# Nanobody variants against a Pseudomonas CdiI immunity protein

The target is a CdiI immunity protein domain-containing protein from Pseudomonas.

Target sequence: MLMHPYLNVSYNPSLGHFLGGFDIYDREESLGVELSEYDPECPSDREFLISRFIVKRFAALSYRHKFVLFLVLEEALDSDSSIFSEILEHDPMSPSSLPPGWDEMENPRAFFEDVYLKLSEAWVDDLYKASREDFSTW

Starting nanobody, numbered sequentially along the chain: EVQLVESGGGLVQPGGSLTLSCAASGFKLSSYNTAWYRQAPGKKRELVAYISTGGRTIYMKSVKGRFTISRDNAKNSVYLQMNSLRAEDTAVYYCAAAKRMFAPGYWGQGTLVTVSS

Computed backbone of the complex, before any changes:
Amino acid sequence: MLMHPYLNVSYNPSLGHFLGGFDIYDREESLGVELSEYDPECPSDREFLISRFIVKRFAALSYRHKFVLFLVLEEALDSDSSIFSEILEHDPMSPSSLPPGWDEMENPRAFFEDVYLKLSEAWVDDLYKASREDFSTW
Amino acid sequence: EVQLVESGGGLVQPGGSLTLSCAASGFKLSSYNTAWYRQAPGKKRELVAYISTGGRTIYMKSVKGRFTISRDNAKNSVYLQMNSLRAEDTAVYYCAAAKRMFAPGYWGQGTLVTVSS
């Protein structure tokens, strides 16, 4: 059983884990100002956002944790596009918020496709190492 | 009938070059991510190179800089250019096509590459 890297529970990440670096709740004057300089629909800005706030954020994960997290994204990309717009919607009952305008992205699937490609490239060796193991030994 | 057929394998000396080809029939390769895998005797099959539908290429560290994957959608084919070959590159090479990197997909029957003096 693969455990969460910091908690005494099973590791069960969700699609929302990829957005955690963009959560500006209680950071509107710092992270929120920094992120306001970038347009997630602009290809070059998207490249920077993914590299800094997703690839770098997860760089210290073990190869097994990277694999489990990557498969969450892979499964999501095989499903209906509505899940990507839904995950970007503001939930007023949640102590989390994304930067202004992210809930109005015209093609949110394209953002997550770019995440997939960037993680595929950055993690390919780790992902294939994990994929060749017997999961019952984790 | 869906088929992937590899060709171009053979015997080559260390330091030599070889080009593998994979022709798809019964489906459009442009709708799939494609990859080359290899399996040496007694070893597990391993990824070598991957190309996305959009043309982004990914290489395992062991071949990066020596091998090049490419795709010709008009010929419904994917290729692996192998340069600076080493004895450890000796394996049966397989072409594969899948919707995602770890999703189930289509496989060819393989072509043998032997790197030997």
């Amino acid at each position: 059983m693969l455990m969460h890297p910091y908690l005494n529970v099973s590791y069960n990440p969700s699609l929302g884990h990829f957005l955690g670096g963009f959560d500006i709740y209680d950071r509107e004057e710092s992270l929120g100002v920094e992120l306001s300089e970038y347009d997630p629909e602009c290809p070059s800005d998207r490249e920077f956002l993914i590299s800094r706030f997703i690839v770098k954020r997860f760089a210290a994960l073990s190869y097994r944790h990277k694999f489990v997290l990557f498969l969450v994204l892979e499964e999501a990309l095989d499903s209906d596009s509505s899940i990507f717009s839904e995950i970007l919607e503001h939930d007023p009952m949640s102590p989390s918020s994304l930067p202004p305008g992210w809930d109005e992205m015209e093609n949110p699937r394209a953002f997550f496709e770019d995440v997939y490609l960037k993680l595929s490239e950055a993690w390919v060796d780790d992902l294939y190492k994990a994929s060749r193991e017997d999961f019952s030994t984790w | 009938e869906v088929q992937l057929v590899e060709s171009g394998g053979g015997l080559v000396q260390p330091g030599g070059s070889l080009t593998l080809s994979c022709a798809a029939s019964g489906f459009k390769l442009s709708s799939y991510n494609t990859a080359w895998y290899r399996q040496a005797p007694g070893k597990k099959r391993e990824l070598v190179a991957y190309i996305s539908t959009g043309g982004r290429t990914i290489y395992m560290k062991s071949v990066k800089g020596r091998f090049t994957i490419s795709r010709d959608n008009a010929k419904n084919s994917v290729y692996l250019q192998m340069n600076s070959l080493r004895a450890e590159d000796t394996a049966v090479y397989y072409c594969a096509a899948a919707k995602r990197m770890f999703a189930p997909g289509y496989w060819g029957q393989g072509t043998l590459v032997t790197v030997s003096s």

Every structure and outcome here is a computational prediction, with no laboratory measurement behind it.

## The CDR2 and CDR3 contacts

Step 1 combines R56K in CDR2 with F102T in CDR3, and the pair is predicted to diminish binding sharply. In the starting binder, Arg56 lies against target Leu117 and forms a salt bridge with target Glu121. Binder Phe102 sits in a largely hydrophobic patch of the target that includes Phe67, Phe70, Leu71, Leu127 and Tyr128.

The variant cannot be placed reliably on the target, so its contacts are unknown. Lysine keeps the positive charge while threonine gives up a whole aromatic ring, which makes F102T the likelier cause. The starting sequence remains the working design.

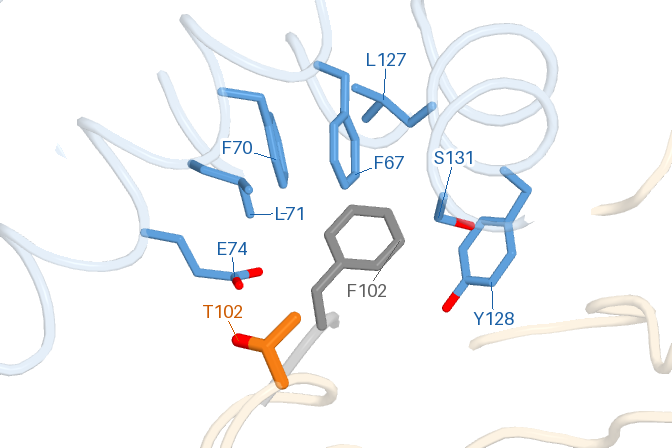
F102T, laid onto the earlier design's pose, with the old side chain in gray, the new one in orange and target residues including Phe67, Phe70, Leu127 and Tyr128 in blue. Each close-up shows one of several predicted models, with close polar atoms joined by dashes; the text goes by what most predictions agree on, which may be fewer bonds.

Step 2, I58P with A103T, is also predicted to diminish binding greatly. Binder Ile58 spans target Ser120, Glu121 and Val124, whereas proline reaches only Val124. Binder position 103 only grazes the target with either side chain. Farther away, framework Tyr37 and Lys44 lose their hydrogen bonds to the target. Proline covers less surface and, lacking a backbone NH, may disturb its strand, though its effect cannot be separated from that of A103T. Neither replacement is kept.

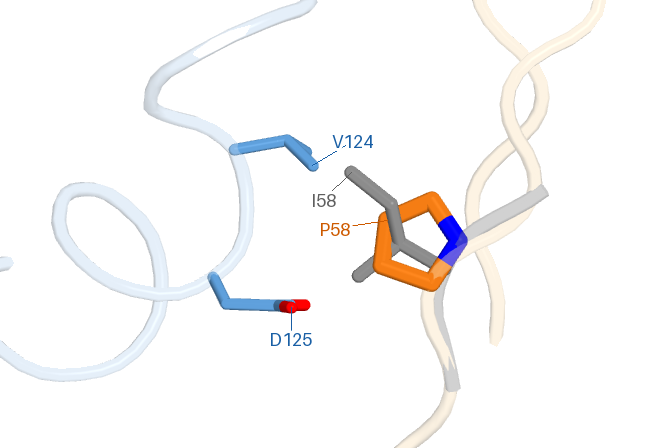
I58P near target Val124 and Asp125, with the old binder laid onto the new pose.

Step 3 makes the single replacement S52H, which is predicted to boost binding. Binder Ser52 hardly reaches target Leu117. Histidine rests against target Tyr116 and Leu117 and forms a hydrogen bond to Ser120 beside them. Its ring offers both a flat face and polar nitrogens, which plausibly suits a spot where hydrophobic side chains adjoin a hydroxyl.

Other contacts shift too. Binder Met101 meets target Phe70, and backbone hydrogen bonds from framework Arg45 and Leu47 to target Tyr128 appear as the hydrogen bonds from framework Tyr37 and Lys44 disappear. His52 joins the working design.

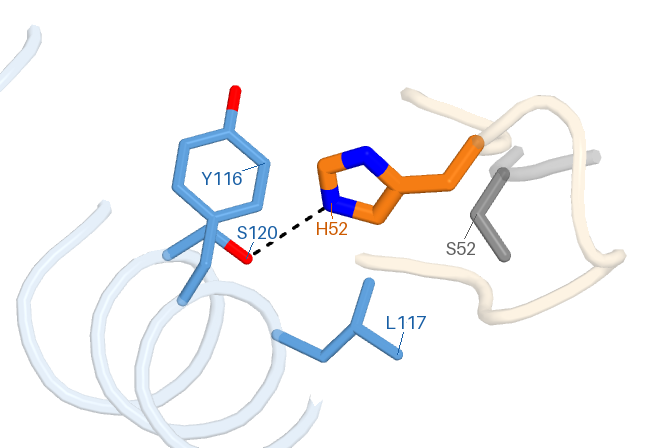
S52H beside target Tyr116, Leu117 and Ser120.

In step 4, H52V and Y59V together are predicted to diminish binding severely. Binder Val52 contacts target Glu121 and Val124 in place of the histidine's partners, and it has no side-chain group for a hydrogen bond. Binder Tyr59 only brushes target Val124, and Val59 makes no lasting contact. Binder Arg56 also comes off target Leu117, and binder Phe102 off target Tyr128, suggesting a wider shift in the fit. Either replacement could contribute, and both are dropped.

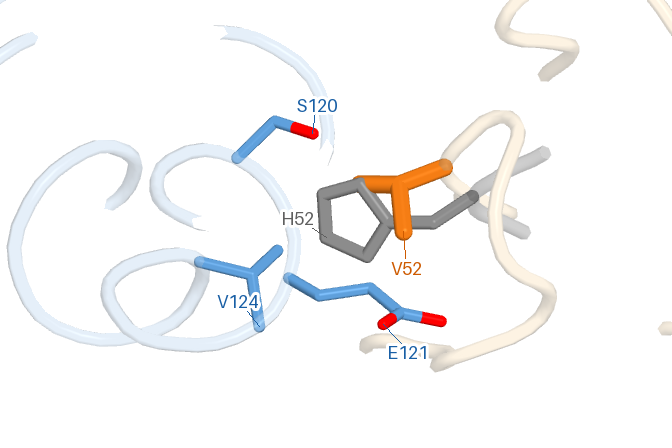
H52V near target Ser120, Glu121 and Val124, with the old binder laid onto the new pose.

Step 5 pairs G54V with G105A and is predicted to boost binding. Neither binder glycine has a stable contact with the target. Val54 adds a nonpolar side chain against target Leu117, while Ala105 stays out of contact. The added packing is the visible explanation, but alanine could also help by making CDR3 less flexible. Both replacements are carried forward.

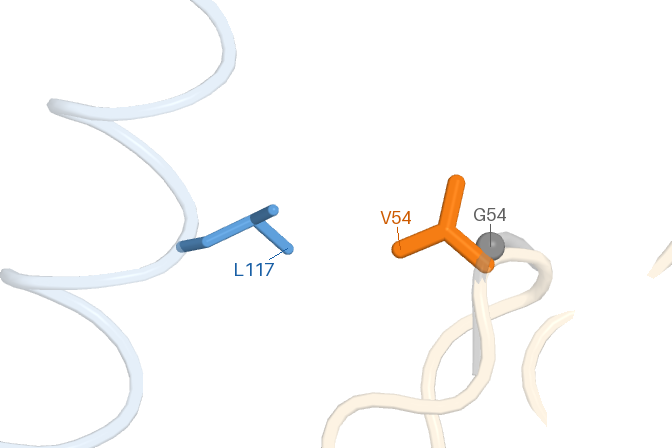
G54V next to target Leu117.

## The acidic residues and the hydrophobic patch

Step 6 introduces I58D and R100N, a combination predicted to diminish binding drastically. In the working design, binder Arg100 forms salt bridges with target Glu75 and Asp78, and binder Ile58 lies across target Ser120, Glu121 and Val124. No dependable pose emerges for the variant. On chemical grounds both replacements are suspect: aspartate would put a negative charge near target Glu121, and asparagine removes the positive charge facing two carboxylates. The working design is unchanged.

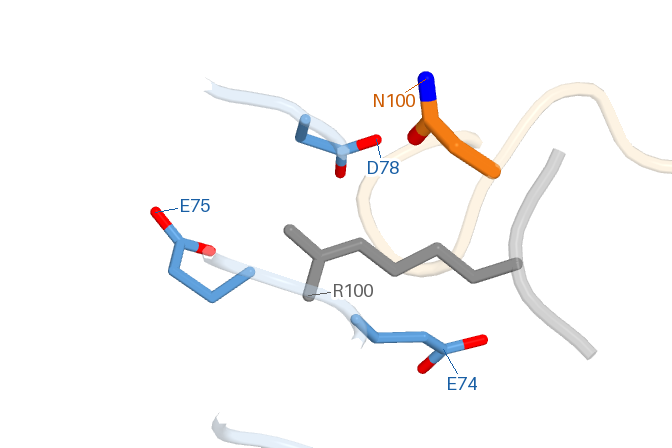
R100N, laid onto the earlier design's pose, with target Glu74, Glu75 and Asp78.

R56P and F102Y, the replacements of step 7, are predicted to diminish binding steeply and are not kept. Binder Arg56 pairs with target Glu121, and binder Phe102 now rests on target Leu127, Tyr128 and Ser131. The variant's position is too uncertain to read contacts from. Proline would remove the salt bridge and constrain CDR2, while tyrosine would bring a hydroxyl into mostly nonpolar surroundings. Either could account for the loss.

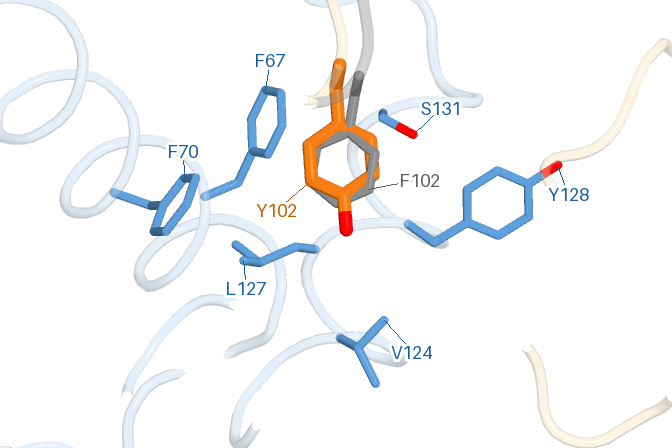
F102Y among target Phe67, Phe70, Val124, Leu127, Tyr128 and Ser131.

Step 8 tries H52A with F102L, and this is predicted to diminish binding by a wide margin. Binder Ala52 loses target Tyr116 and only skims Leu117, which binder Val54 also stops contacting. Binder Leu102 meets target Phe67 and Phe70 in place of Leu127, Tyr128 and Ser131. In addition, binder Arg100 loses its salt bridge to target Glu75 and comes near the like-charged target Arg109. Shrinking two ring side chains at once seems to unsettle both loops, and the variant is set aside.

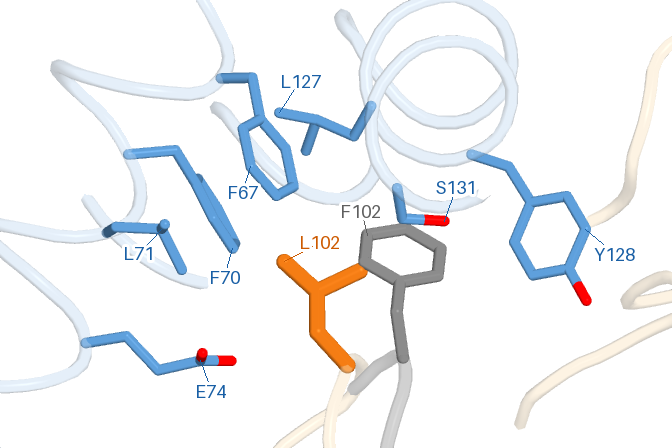
F102L with target residues including Phe67, Phe70, Leu127, Tyr128 and Ser131.

## CDR2 and CDR3 along the target helices

Step 9 brings R56K and I58V, which together are predicted to boost binding. Binder Lys56 keeps the contact with target Leu117 and the salt bridge to Glu121, and now also packs against that glutamate. Binder Val58 touches the same target residues as isoleucine: Ser120, Glu121 and Val124.

The slightly smaller side chains may sit more comfortably against the helix, but the contacts change too little to show which one matters. Both enter the working design. Lysine's acceptance here also points further toward F102T as the problem in step 1.

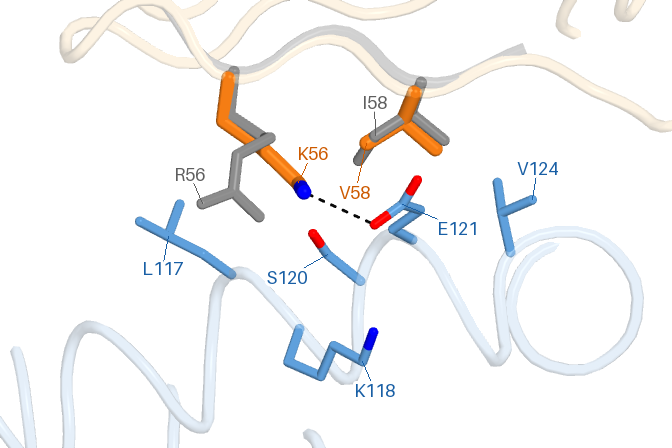
I58V and R56K facing target Leu117, Lys118, Ser120, Glu121 and Val124.

Step 10 tests H52V alone, and it is predicted to diminish binding sharply. Binder Val52 keeps a contact with target Leu117 but loses both the packing against Tyr116 and the hydrogen bond to Ser120. Framework Tyr37 also parts from target Tyr128, and framework Met60 from target Val124. Hydrophobicity alone appears insufficient at position 52, where histidine's reach and polar ring probably both count. His52 stays.

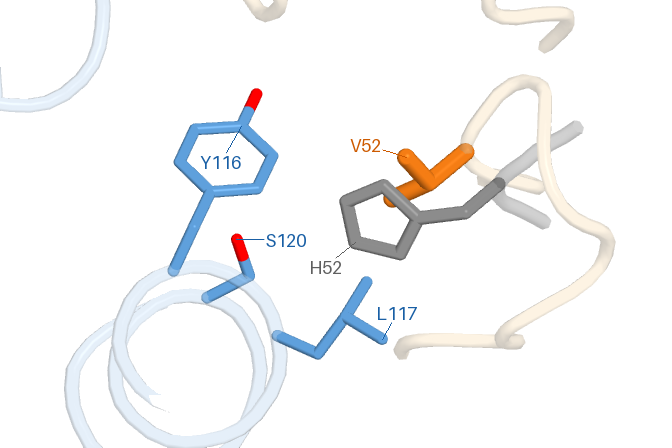
H52V beside target Tyr116, Leu117 and Ser120.

With K56Y and M101W, step 11 is predicted to diminish binding greatly. In the working design, binder Met101 fits against target Phe70 and Ser120, with a backbone hydrogen bond to target Glu74. The variant yields no trustworthy complex. A rigid tryptophan may be too bulky for a space that flexible methionine fills, and tyrosine cannot replace the salt bridge from binder Lys56 to target Glu121. Neither is adopted.

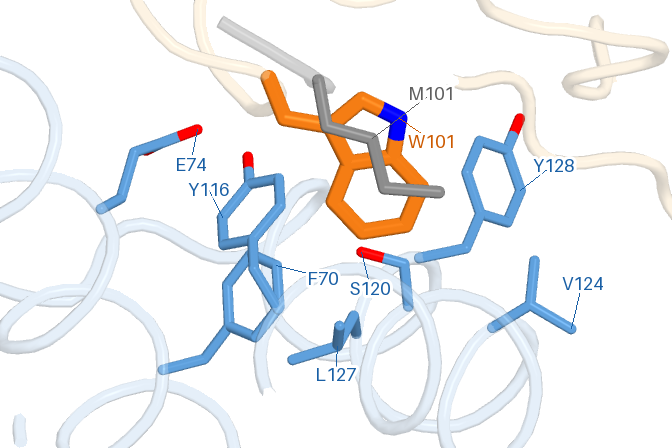
M101W amid target residues including Phe70, Glu74, Tyr116, Ser120 and Tyr128.

Step 12 couples H52V to R100K and is predicted to diminish binding heavily, so the working design stands. Binder Val52 again holds only target Leu117, and framework Met60 again leaves target Val124. Binder Lys100 keeps the salt bridge to target Glu75, but touches Asp78 without forming one. Since H52V alone gives a large predicted loss, this step says little about the lysine.

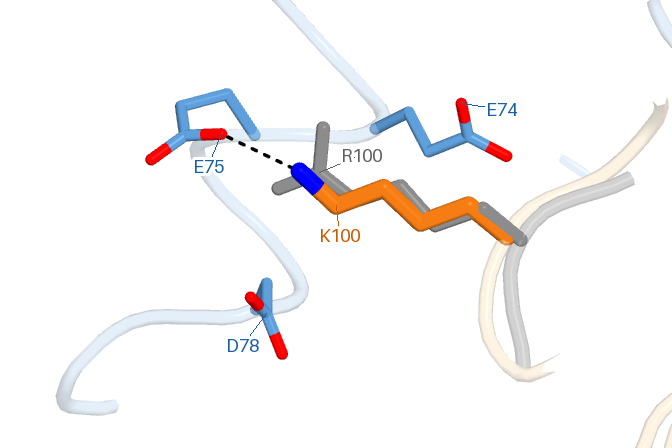
R100K facing target Glu74, Glu75 and Asp78.

## CDR3 side chains and the CDR2 surface

F102V, the only replacement in step 13, is predicted to diminish binding severely. Binder Val102 touches target Phe67 and Ser131 but no longer reaches Leu127 or Tyr128. A new salt bridge from framework Lys61 to target Asp125 and a contact between binder Met101 and target Val124 do not make up the difference. The likely reason is that a small branched side chain cannot fill the space a phenyl ring occupies. Phe102 is retained.

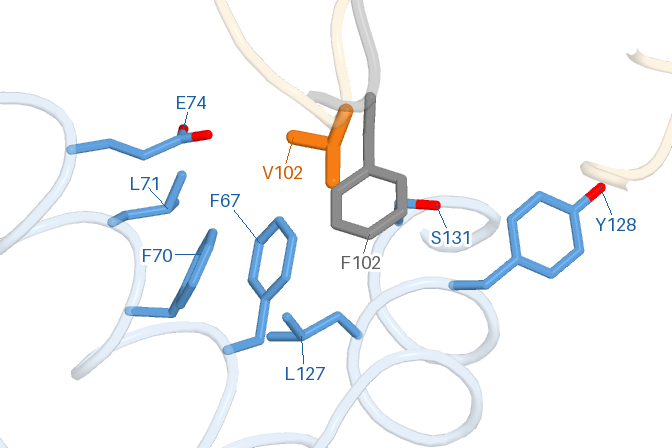
F102V with target residues including Phe67, Leu127, Tyr128 and Ser131.

Step 14, R100Y, is predicted to diminish binding, though less drastically. Binder Tyr100 lies against target Glu74, Leu77, Asp78 and Tyr116, and forms hydrogen bonds to target Arg109 and the Leu77 backbone. Its CDR3 neighbours gain contacts as well. What disappears is arginine's salt bridging to target Glu75 and Asp78. On this acidic stretch, complementary charge seems to be worth more than extra contact, and Arg100 remains.

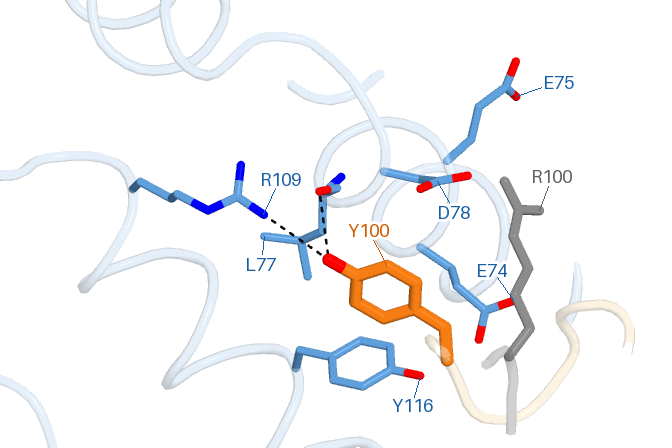
R100Y near target Glu74, Glu75, Leu77, Asp78, Arg109 and Tyr116.

Step 15 combines V54T with R100K and is predicted to leave binding about the same. Binder Lys100 preserves the salt bridges to target Glu75 and Asp78, consistent with charge being the main requirement there. Binder Thr54 resembles valine in shape but makes only glancing contact with target Leu117, and framework Lys44 moves against the like-charged target Arg132. Both replacements look tolerable, although opposing effects could be cancelling. The working design keeps Val54 and Arg100.

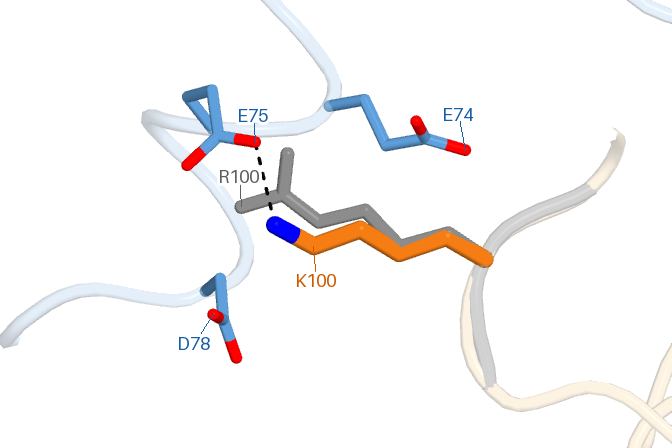
R100K alongside target Glu74, Glu75 and Asp78.

In step 16, V54F and V58S are predicted to diminish binding sharply, and neither is kept. Binder Phe54 contacts target Leu117 as valine does, gaining no new partner for its bulk. Binder Ser58 still touches target Val124 and forms a hydrogen bond to the Ser120 backbone, but loses the packing against Ser120 and Glu121. The cost may come from lost nonpolar surface at position 58, crowding at position 54, or both.

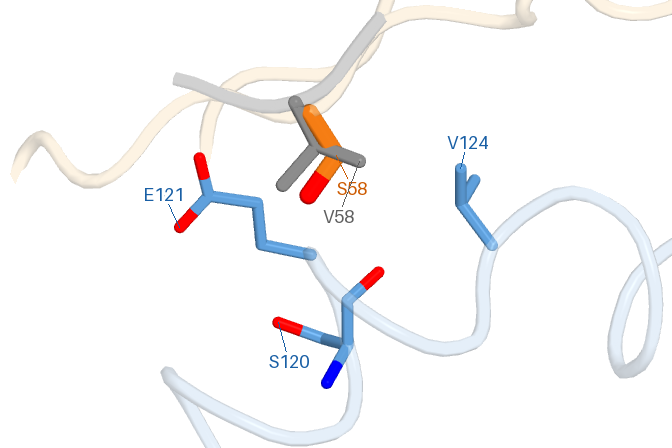
V58S beside target Ser120, Glu121 and Val124.

## The interface as a whole

The best design is the one from step 9, carrying S52H, G54V, R56K, I58V and G105A. Together these replacements are predicted to boost binding greatly over the start, and the interface is modelled with confidence.

Final sequence: EVQLVESGGGLVQPGGSLTLSCAASGFKLSSYNTAWYRQAPGKKRELVAYIHTVGKTVYMKSVKGRFTISRDNAKNSVYLQMNSLRAEDTAVYYCAAAKRMFAPAYWGQGTLVTVSS

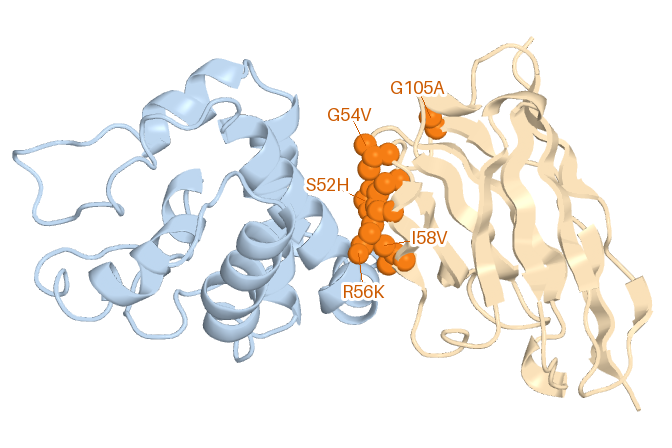
The whole final complex, with the target in pale blue, the binder in pale orange and the side chains that differ from the start as orange spheres.

In CDR2, the predictions favor a close fit to the target surface from Tyr116 to Val124. That means histidine at binder position 52, a compact side chain such as valine at 54, a positive residue at 56 to pair with target Glu121, and valine or isoleucine at 58.

In CDR3, they favor a positive charge at 100 facing target Glu75 and Asp78, methionine at 101, and phenylalanine at 102 against target Leu127, Tyr128 and Ser131. The framework adds contacts around target Asp125 and Tyr128 through binder Tyr37, Arg45, Leu47, Met60 and Lys61, none of which is varied here.

The clearest things to avoid are valine at 52 or 102 and, less severely, tyrosine at 100, since each is predicted to diminish binding on its own. Other choices are suspect but appear only in pairs: proline or a polar residue at 58, loss of charge at 56, alanine at 52, large aromatics at 54 or 101, asparagine at 100, and threonine, leucine or tyrosine at 102.